# Minibinder changes against a Eubacteriales HAD family phosphatase

Target, a HAD family phosphatase (possibly a single domain): MQAVIFDFDGTIADTGHIWDKVDRFFFEKRGIPFPEDYADAIGTMSFDEGAIYTKNKYSLPDSVEQIQNEWNNYALKAYTEIDSLKAGVREYIFHLKKKGIKIGLATASNPEYYTPVLKKTQTFDCFDAFAHGKDGVRGKDYPDIYKLCAERLQIEPENCLLYEDVLNGIVSAKKIGMKVTAVYDNQPKKRWEQIKKEADGFVNSFEEIKF

Starting 94-residue minibinder: KRKYFFFSNADSEEQQKLDDELDEIFDEFLELLEEFNENGSGNGDFDDDDEDFNELISLVFKIFNKFYSGDNEEFEKLVKKFRKLLRKIREKRR

Co-folded model of the target and the binder:
Amino acid sequence: MQAVIFDFDGTIADTGHIWDKVDRFFFEKRGIPFPEDYADAIGTMSFDEGAIYTKNKYSLPDSVEQIQNEWNNYALKAYTEIDSLKAGVREYIFHLKKKGIKIGLATASNPEYYTPVLKKTQTFDCFDAFAHGKDGVRGKDYPDIYKLCAERLQIEPENCLLYEDVLNGIVSAKKIGMKVTAVYDNQPKKRWEQIKKEADGFVNSFEEIKF
Amino acid sequence: KRKYFFFSNADSEEQQKLDDELDEIFDEFLELLEEFNENGSGNGDFDDDDEDFNELISLVFKIFNKFYSGDNEEFEKLVKKFRKLLRKIREKRR
């Protein structure tokens, strides 16, 4: 193993509730009861598509840009309030760095969100490469983001270990020869069993990794 | 070797300089956020009454967008606007 690649949201950072909080506040501010189906409806959309959908569905006077700016403001504040990575992650990253193992981040998230968390936890400088949403590659149904991260590390995928919490990412990364350790992140029981079956290994917490 | 690299694969001294500038600005922004949190009432809400502060957040996102789109002229223009607004905010807090 010459490199370790981490996903961000749900893998090294507990961020699962941020966008729910952002969405709920957005509607609360407008006096609109939070729609039960909102997360499902926009969860399949791009950021731009979601803003257009929201403006039109709820007849908002806001421009698409104003909606997106408001979401970004709320999300950034929520991310910058994160003071720690998931248990054991920071120590594991420092251990990998000390051992001279290359470290990558492969995430659908963007630098505005993950950078404050990594800087606050003093791990930003430990990363040798980033592949992120602003790189514009296809989603995790395809191996693009993992392949790009490995390329930037200058390490072949077969010599990389990926940590990931979502099934489609695990399947995709294995197709290019990466080894994958699944990370528990409160996935539904059926989904977690599928994830463990597809991965090469799993952890419930990074505290389980012994040095 | 590179200290910070938002460009992951910077291949010129110009790209390295832009990366360093973005990192410096973002550190200044995070420092200001920390100062605001120390003085916040802690309502648990996202709401912030400071219009200049909310504009500063919006500028951060615009700066990142121009950085990654390669619009270096607009990036530098927004950086100047960010620094002017940051100074204004800090002077008000005296």
């Amino acid at each position: 193993m010459q490199a370790v690649i981490f996903d961000f949201d749900g893998t090294i950072a507990d961020t699962g509730h941020i966008w729910d909080k952002v969405d709920r506040f957005f509607f609360e501010k407008r006096g609109i009861p939070f729609p039960e189906d909102y997360a499902d409806a926009i969860g399949t959309m791009s950021f731009d598509e979601g803003a257009i959908y929201t403006k039109n569905k709820y007849s908002l006077p806001d421009s698409v840009e104003q909606i997106q700016n408001e979401w970004n403001n709320y999300a950034l504040k929520a991310y910058t309030e994160i003071d720690s990575l998931k248990a054991g992650v920071r120590e594991y990253i420092f251990h990998l760095k000390k051992k001279g193992i290359k470290i990558g981040l492969a995430t659908a998230s963007n630098p505005e969100y993950y950078t404050p968390v990594l800087k606050k936890t003093q791990t930003f400088d430990c990363f040798d490469a980033f592949a992120h949403g602003k790189d514009g590659v296809r989603g995790k149904d395809y191996p693009d983001i993992y392949k790009l991260c490995a390329e930037r590390l200058q390490i072949e995928p077969e010599n990389c270990l990926l940590y990931e919490d979502v099934l489609n990412g695990i399947v995709s990364a294995k197709k290019i020869g990466m080894k994958v350790t699944a990370v528990y992140d409160n996935q539904p029981k059926k989904r977690w069993e599928q994830i463990k079956k597809e991965a090469d290994g799993f952890v419930n917490s990074f505290e389980e990794i012994k040095f | 070797k590179r200290k910070y690299f938002f460009f992951s694969n910077a291949d010129s001294e110009e790209q390295q300089k832009l990366d360093d500038e973005l990192d410096e600005i973002f550190d200044e922004f995070l420092e200001l956020l920390e100062e605001f949190n120390e003085n916040g009432s802690g309502n648990g809400d996202f709401d912030d009454d400071d219009e200049d502060f909310n504009e500063l957040i919006s500028l951060v996102f615009k700066i990142f967008n121009k950085f990654y789109s390669g619009d270096n002229e607009e990036f530098e223009k927004l950086v100047k606007k960010f620094r002017k607004l940051l100074r204004k905010i800090r002077e008000k807090r005296r």

The site was largely helical, mixing nonpolar target residues (Phe25, Leu76, Pro111, Pro116, Phe124) with charged ones (Lys77, Glu112, Lys119, Asp125, Lys134). The binder met it with two helices and its loops. Structures were computed and binding outcomes inferred from them, with nothing measured. Each mutant was compared with the baseline, the best design up to that point.

## p.Asp27Tyr + p.Tyr68Phe

This pair was predicted to impair binding severely, and no reliable complex emerged. Binder Asp27 (helix 1) had formed a salt bridge with target Lys119, while Tyr68 (helix 2) had rested against target Pro111, His132 and Lys134. Losing either the charge or the hydroxyl could have mattered.

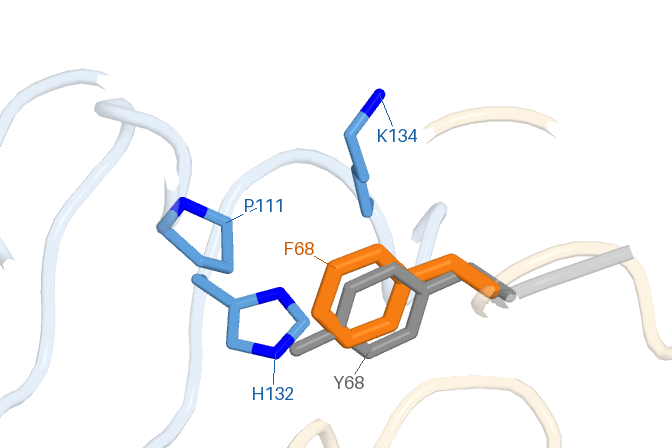
The p.Tyr68Phe change, overlaid on the baseline pose, with the old side chain gray, the new one orange and target Pro111, His132 and Lys134 blue. Throughout, dashed lines are the polar contacts of just the one model drawn; the text goes by what most predictions agree on, which may be fewer bonds.

## p.Lys3Arg + p.Phe53Arg

These changes were predicted to diminish binding. In the binder's N-terminal loop, Arg3 only grazed target Phe124 and Phe130, where lysine had made no stable contact. On helix 2, Phe53 had lain against target Lys77; arginine put a positive charge beside that lysine, suggesting repulsion.

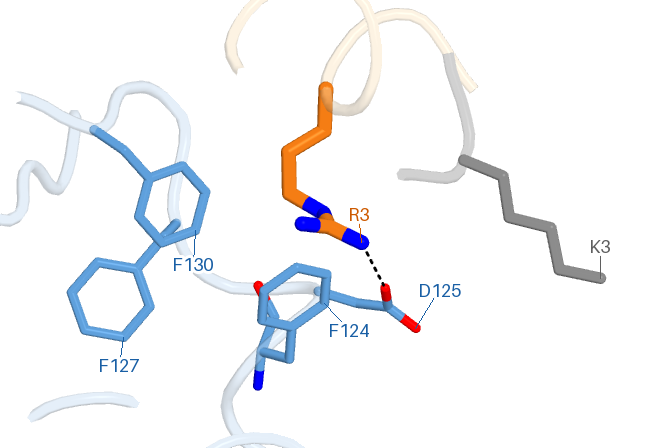
The p.Lys3Arg change near target Phe124 and Phe130, with the old binder overlaid on the new pose.

## p.Ser8Val + p.Phe61Glu

The mutant was predicted to impair binding sharply and could not be placed with confidence. Valine lacked the hydroxyl of binder loop residue Ser8, which had hydrogen-bonded to the target's Phe130 backbone. Binder Phe61 (helix 2) had contacted target Asn72, Leu76, Glu112 and Tyr113, so glutamate probably sacrificed nonpolar packing and brought like charges together.

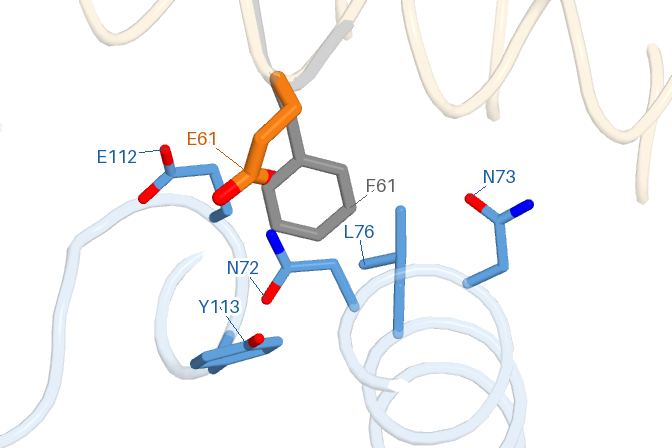
The p.Phe61Glu change, overlaid on the baseline pose, near target Leu76, Glu112 and Tyr113.

## p.Phe64Trp + p.Tyr68Phe

Together these were predicted to diminish binding greatly, leaving the pose uncertain. Binder Phe64 (helix 2) had covered target Pro111 and Glu112. Tryptophan may have been too bulky there, although Tyr68, one turn away, also lost its hydroxyl.

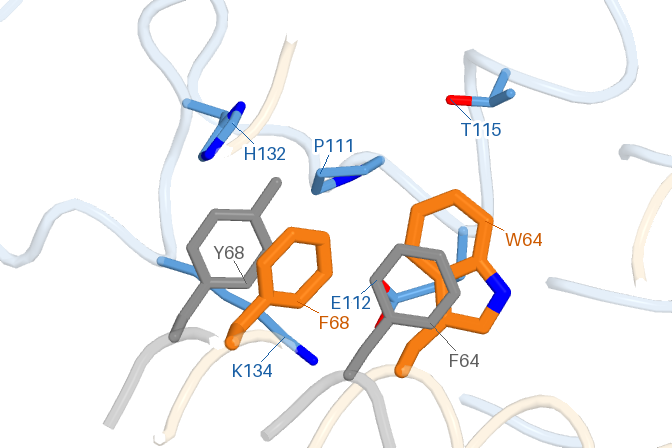
The p.Phe64Trp + p.Tyr68Phe changes beside target Pro111, Glu112, His132 and Lys134.

## p.Lys62Leu + p.Tyr68Arg

This helix 2 combination was predicted to impair binding heavily, with no dependable pose. Binder Lys62 had only brushed target Glu65. Arg68 replaced the ring beside target Pro111 with a flexible, positive side chain, plausibly a poor neighbor for target Lys134.

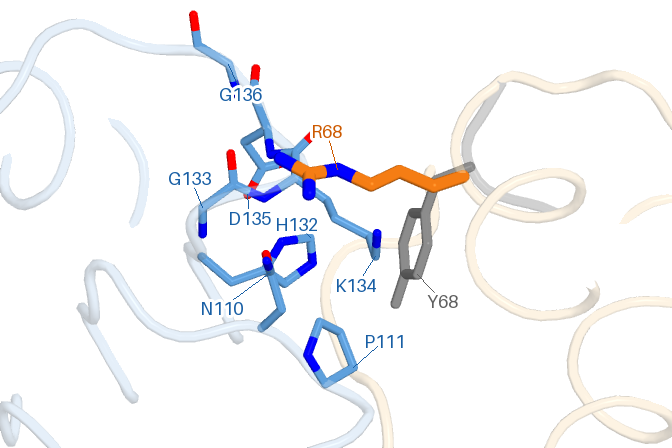
The p.Tyr68Arg change, overlaid on the baseline pose, near target Pro111, His132 and Lys134.

## p.Asp47Asn + p.Phe61Tyr

The changes were predicted to diminish binding substantially. Binder loop residue 47 went from marginal contact with target Lys77 to a backbone hydrogen bond. Tyr61 hydrogen-bonded to target Asn72 but lost phenylalanine's contacts with Leu76 and Tyr113. The new bonds may not have repaid the lost packing or the removal of a negative charge near Lys77.

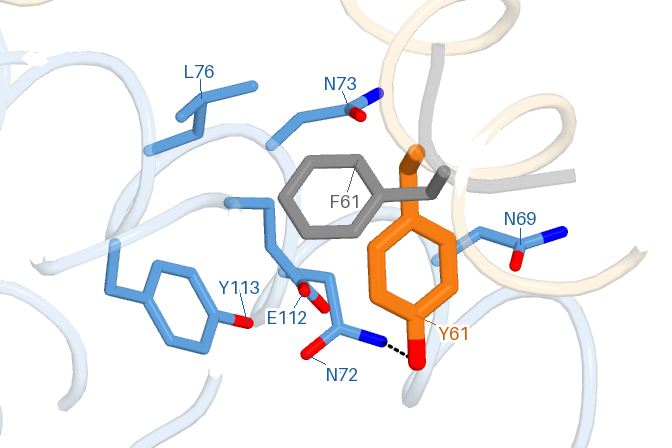
The p.Phe61Tyr change among target Asn72, Leu76, Glu112 and Tyr113.

## p.Lys3His + p.Tyr68Val

Here the changes were predicted to impair binding markedly, and the binder's placement was unresolved. Binder Lys3 had no lasting target contact, making position 68 the likelier cause: short, branched valine probably could not span target Pro111, His132 and Lys134 as tyrosine had.

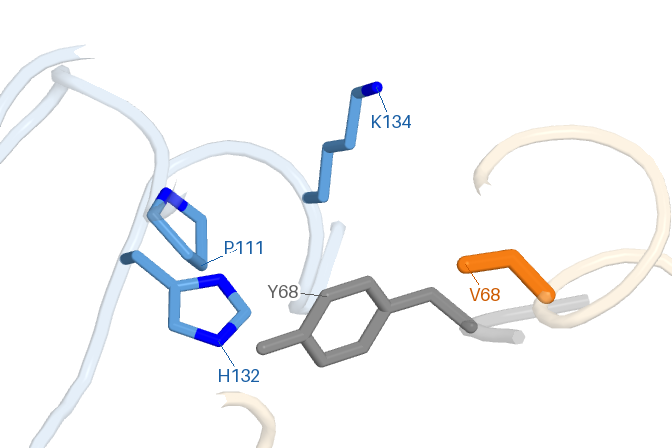
The p.Tyr68Val change beside target Pro111, His132 and Lys134.

## p.Phe6Tyr + p.Phe46Leu

These loop changes were predicted to diminish binding steeply. Binder Phe46 had nestled among target Lys21, Val22, Phe25, Tyr74, Lys77 and Ala78, whereas leucine held none of those contacts, suggesting that the pocket needed a larger ring. Binder Tyr6 still met target Phe124 but lost phenylalanine's reach to Pro111 and Thr115.

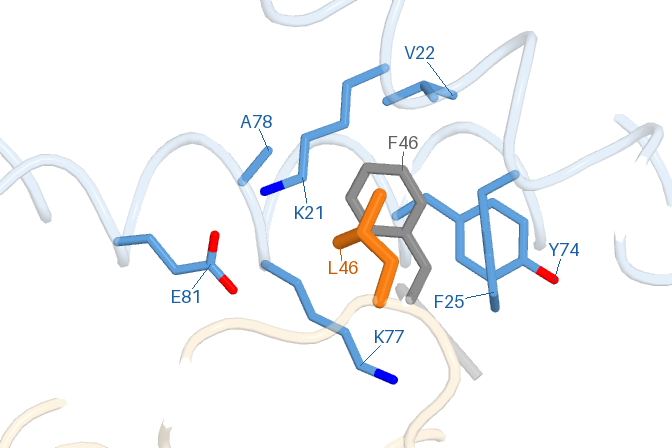
The p.Phe46Leu change near target Val22, Phe25, Tyr74 and Lys77.

## p.Asn54Leu + p.Phe64Asn

This mutant was predicted to impair binding severely and yielded no trustworthy complex. On helix 2, binder Asn54 had lightly touched target Asn73 and Lys77, and leucine could not hydrogen-bond there through its side chain. Small, polar Asn64 probably covered target Pro111 less well than phenylalanine.

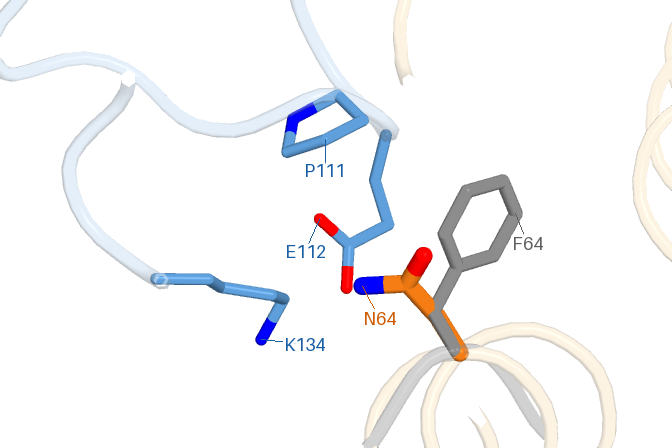
The p.Phe64Asn change, overlaid on the baseline pose, near target Pro111 and Glu112.

## p.Phe6Asn + p.Ser8Asn

The paired asparagines were predicted to diminish binding greatly. Binder Phe6 had engaged target Pro111, Thr115 and Phe124, and Ser8 had met Phe130 and Arg152. Neither replacement held a stable contact and the pose moved, suggesting that this loop helped position the binder.

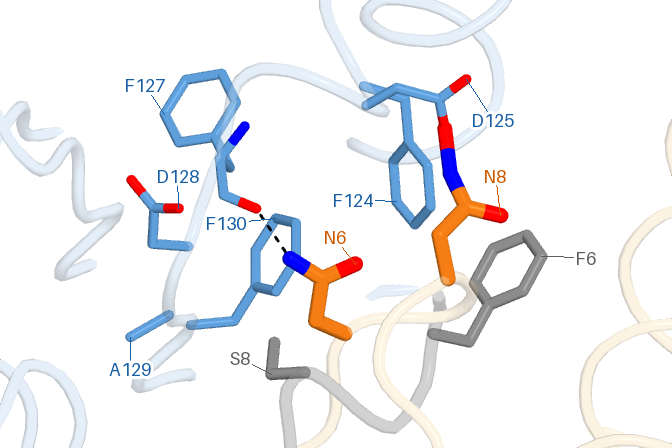
The p.Phe6Asn + p.Ser8Asn changes near target Phe124 and Phe130, with the old binder overlaid on the new pose.

## p.Phe5Lys + p.Glu51Pro

This pair was predicted to boost binding greatly and became the baseline. Binder loop residue Phe5 had only skimmed target Phe130; lysine lay along target Phe124 and formed a salt bridge with Asp125, suiting both its hydrocarbon stem and charged tip. Binder Ser8 also gained a hydrogen bond to target Arg152. Position 51 (helix 2) made no stable contact before or after, though proline may have contributed through backbone shape.

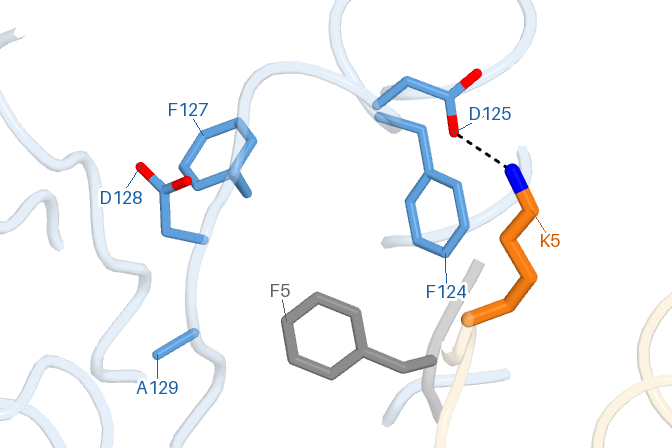
The p.Phe5Lys change beside target Phe124 and Asp125.

## p.Ile57Pro + p.Phe64Trp

Against the new baseline, these changes were predicted to impair binding sharply, with no credible pose. Binder Ile57 had contacted target Asn73 and Leu76, and proline probably disrupted helix 2 there. Trp64 may again have fitted poorly against target Pro111 and Glu112.

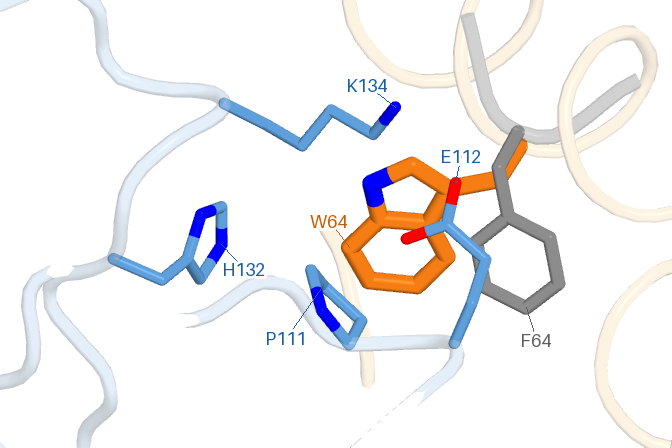
The p.Phe64Trp change, overlaid on the baseline pose, near target Pro111 and Glu112.

## p.Phe26Val + p.Phe61Ile

The mutant was predicted to improve binding, and both changes were carried forward. Binder Val26 (helix 1) kept target Thr115 and Pro116 while trading Glu112 for Lys119. Ile61 kept target Asn72 and Leu76, exchanging Glu112 and Tyr113 for Asn73. Binder Phe29 and Val60 newly reached target Thr80 and Leu76, respectively, so the smaller nonpolar side chains perhaps let the helices settle more snugly.

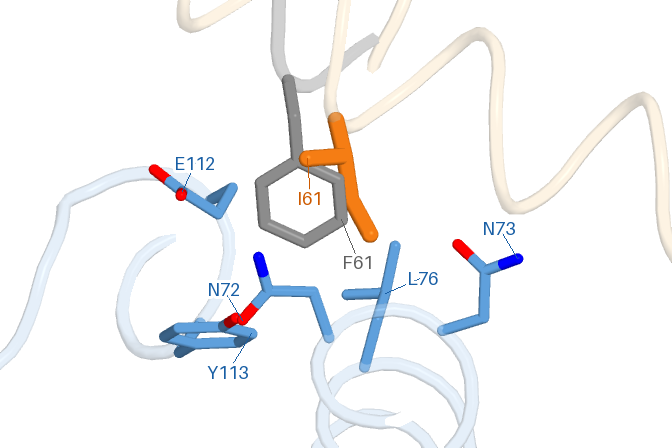
The p.Phe61Ile change beside target Asn72, Asn73 and Leu76.

## p.Asn37Lys + p.Asp48Met

These changes were predicted to leave binding essentially unchanged and were not kept. Binder position 37 (helix 1), previously without stable contact, formed a salt bridge with target Asp83 but approached the like-charged Lys120. Loop residue 48 went from grazing target Lys77 to lying against Phe25 and Tyr74, while binder Asn54 lost a hydrogen bond to Lys77. Gains and losses may have canceled.

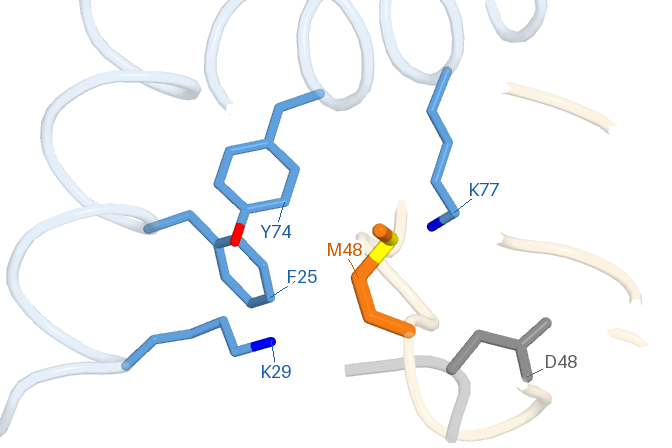
The p.Asp48Met change near target Phe25, Tyr74 and Lys77.

## p.Leu30Phe + p.Phe53Tyr

This combination was predicted to diminish binding. Binder Leu30 (helix 1) had fitted against target Pro116, Lys119 and Lys120; phenylalanine retained only Lys120, suggesting a poorer shape match. Binder Tyr53 still rested on target Lys77, so the contacts did not reveal its effect.

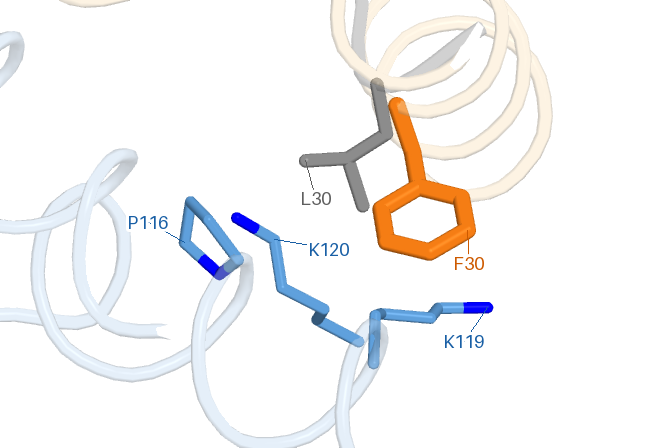
The p.Leu30Phe change near target Pro116, Lys119 and Lys120.

## Final design

The best design carried p.Phe5Lys + p.Phe26Val + p.Glu51Pro + p.Phe61Ile. It was predicted to bind far better than the start, with a confidently modelled interface.

Final sequence: KRKYKFFSNADSEEQQKLDDELDEIVDEFLELLEEFNENGSGNGDFDDDDPDFNELISLVIKIFNKFYSGDNEEFEKLVKKFRKLLRKIREKRR

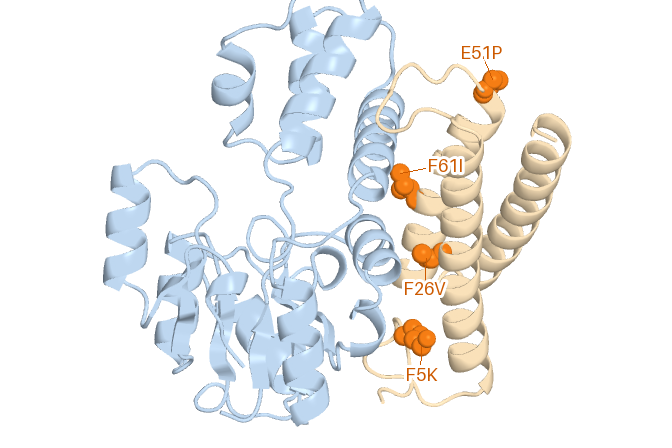
The final complex, with the target pale blue, the binder pale orange and side chains differing from the start as orange spheres.

## What the predictions favored

Changes came in pairs, so individual preferences remained inferences. The predictions favored aromatic anchors on the binder: Phe6 against target Phe124, Phe46 in the Phe25/Tyr74 pocket, Phe53 on Lys77, and Phe64 and Tyr68 around Pro111. Every mutant replacing one of these fared worse, even with a similar ring.

Elsewhere, they favored aliphatic side chains: binder Val26 and Leu30 over target Pro116, and Ile57 and Ile61 beside Leu76. Complementary charges accompanied this packing, with binder Lys5 meeting target Asp125, and Asp23 and Asp27 meeting Lys119. Binder Ser8 stayed small and polar beside target Arg152.

The predictions argued against positive side chains facing target Lys77 or Lys134, polar groups at binder position 61, a bulky ring at 30 and proline in the middle of helix 2.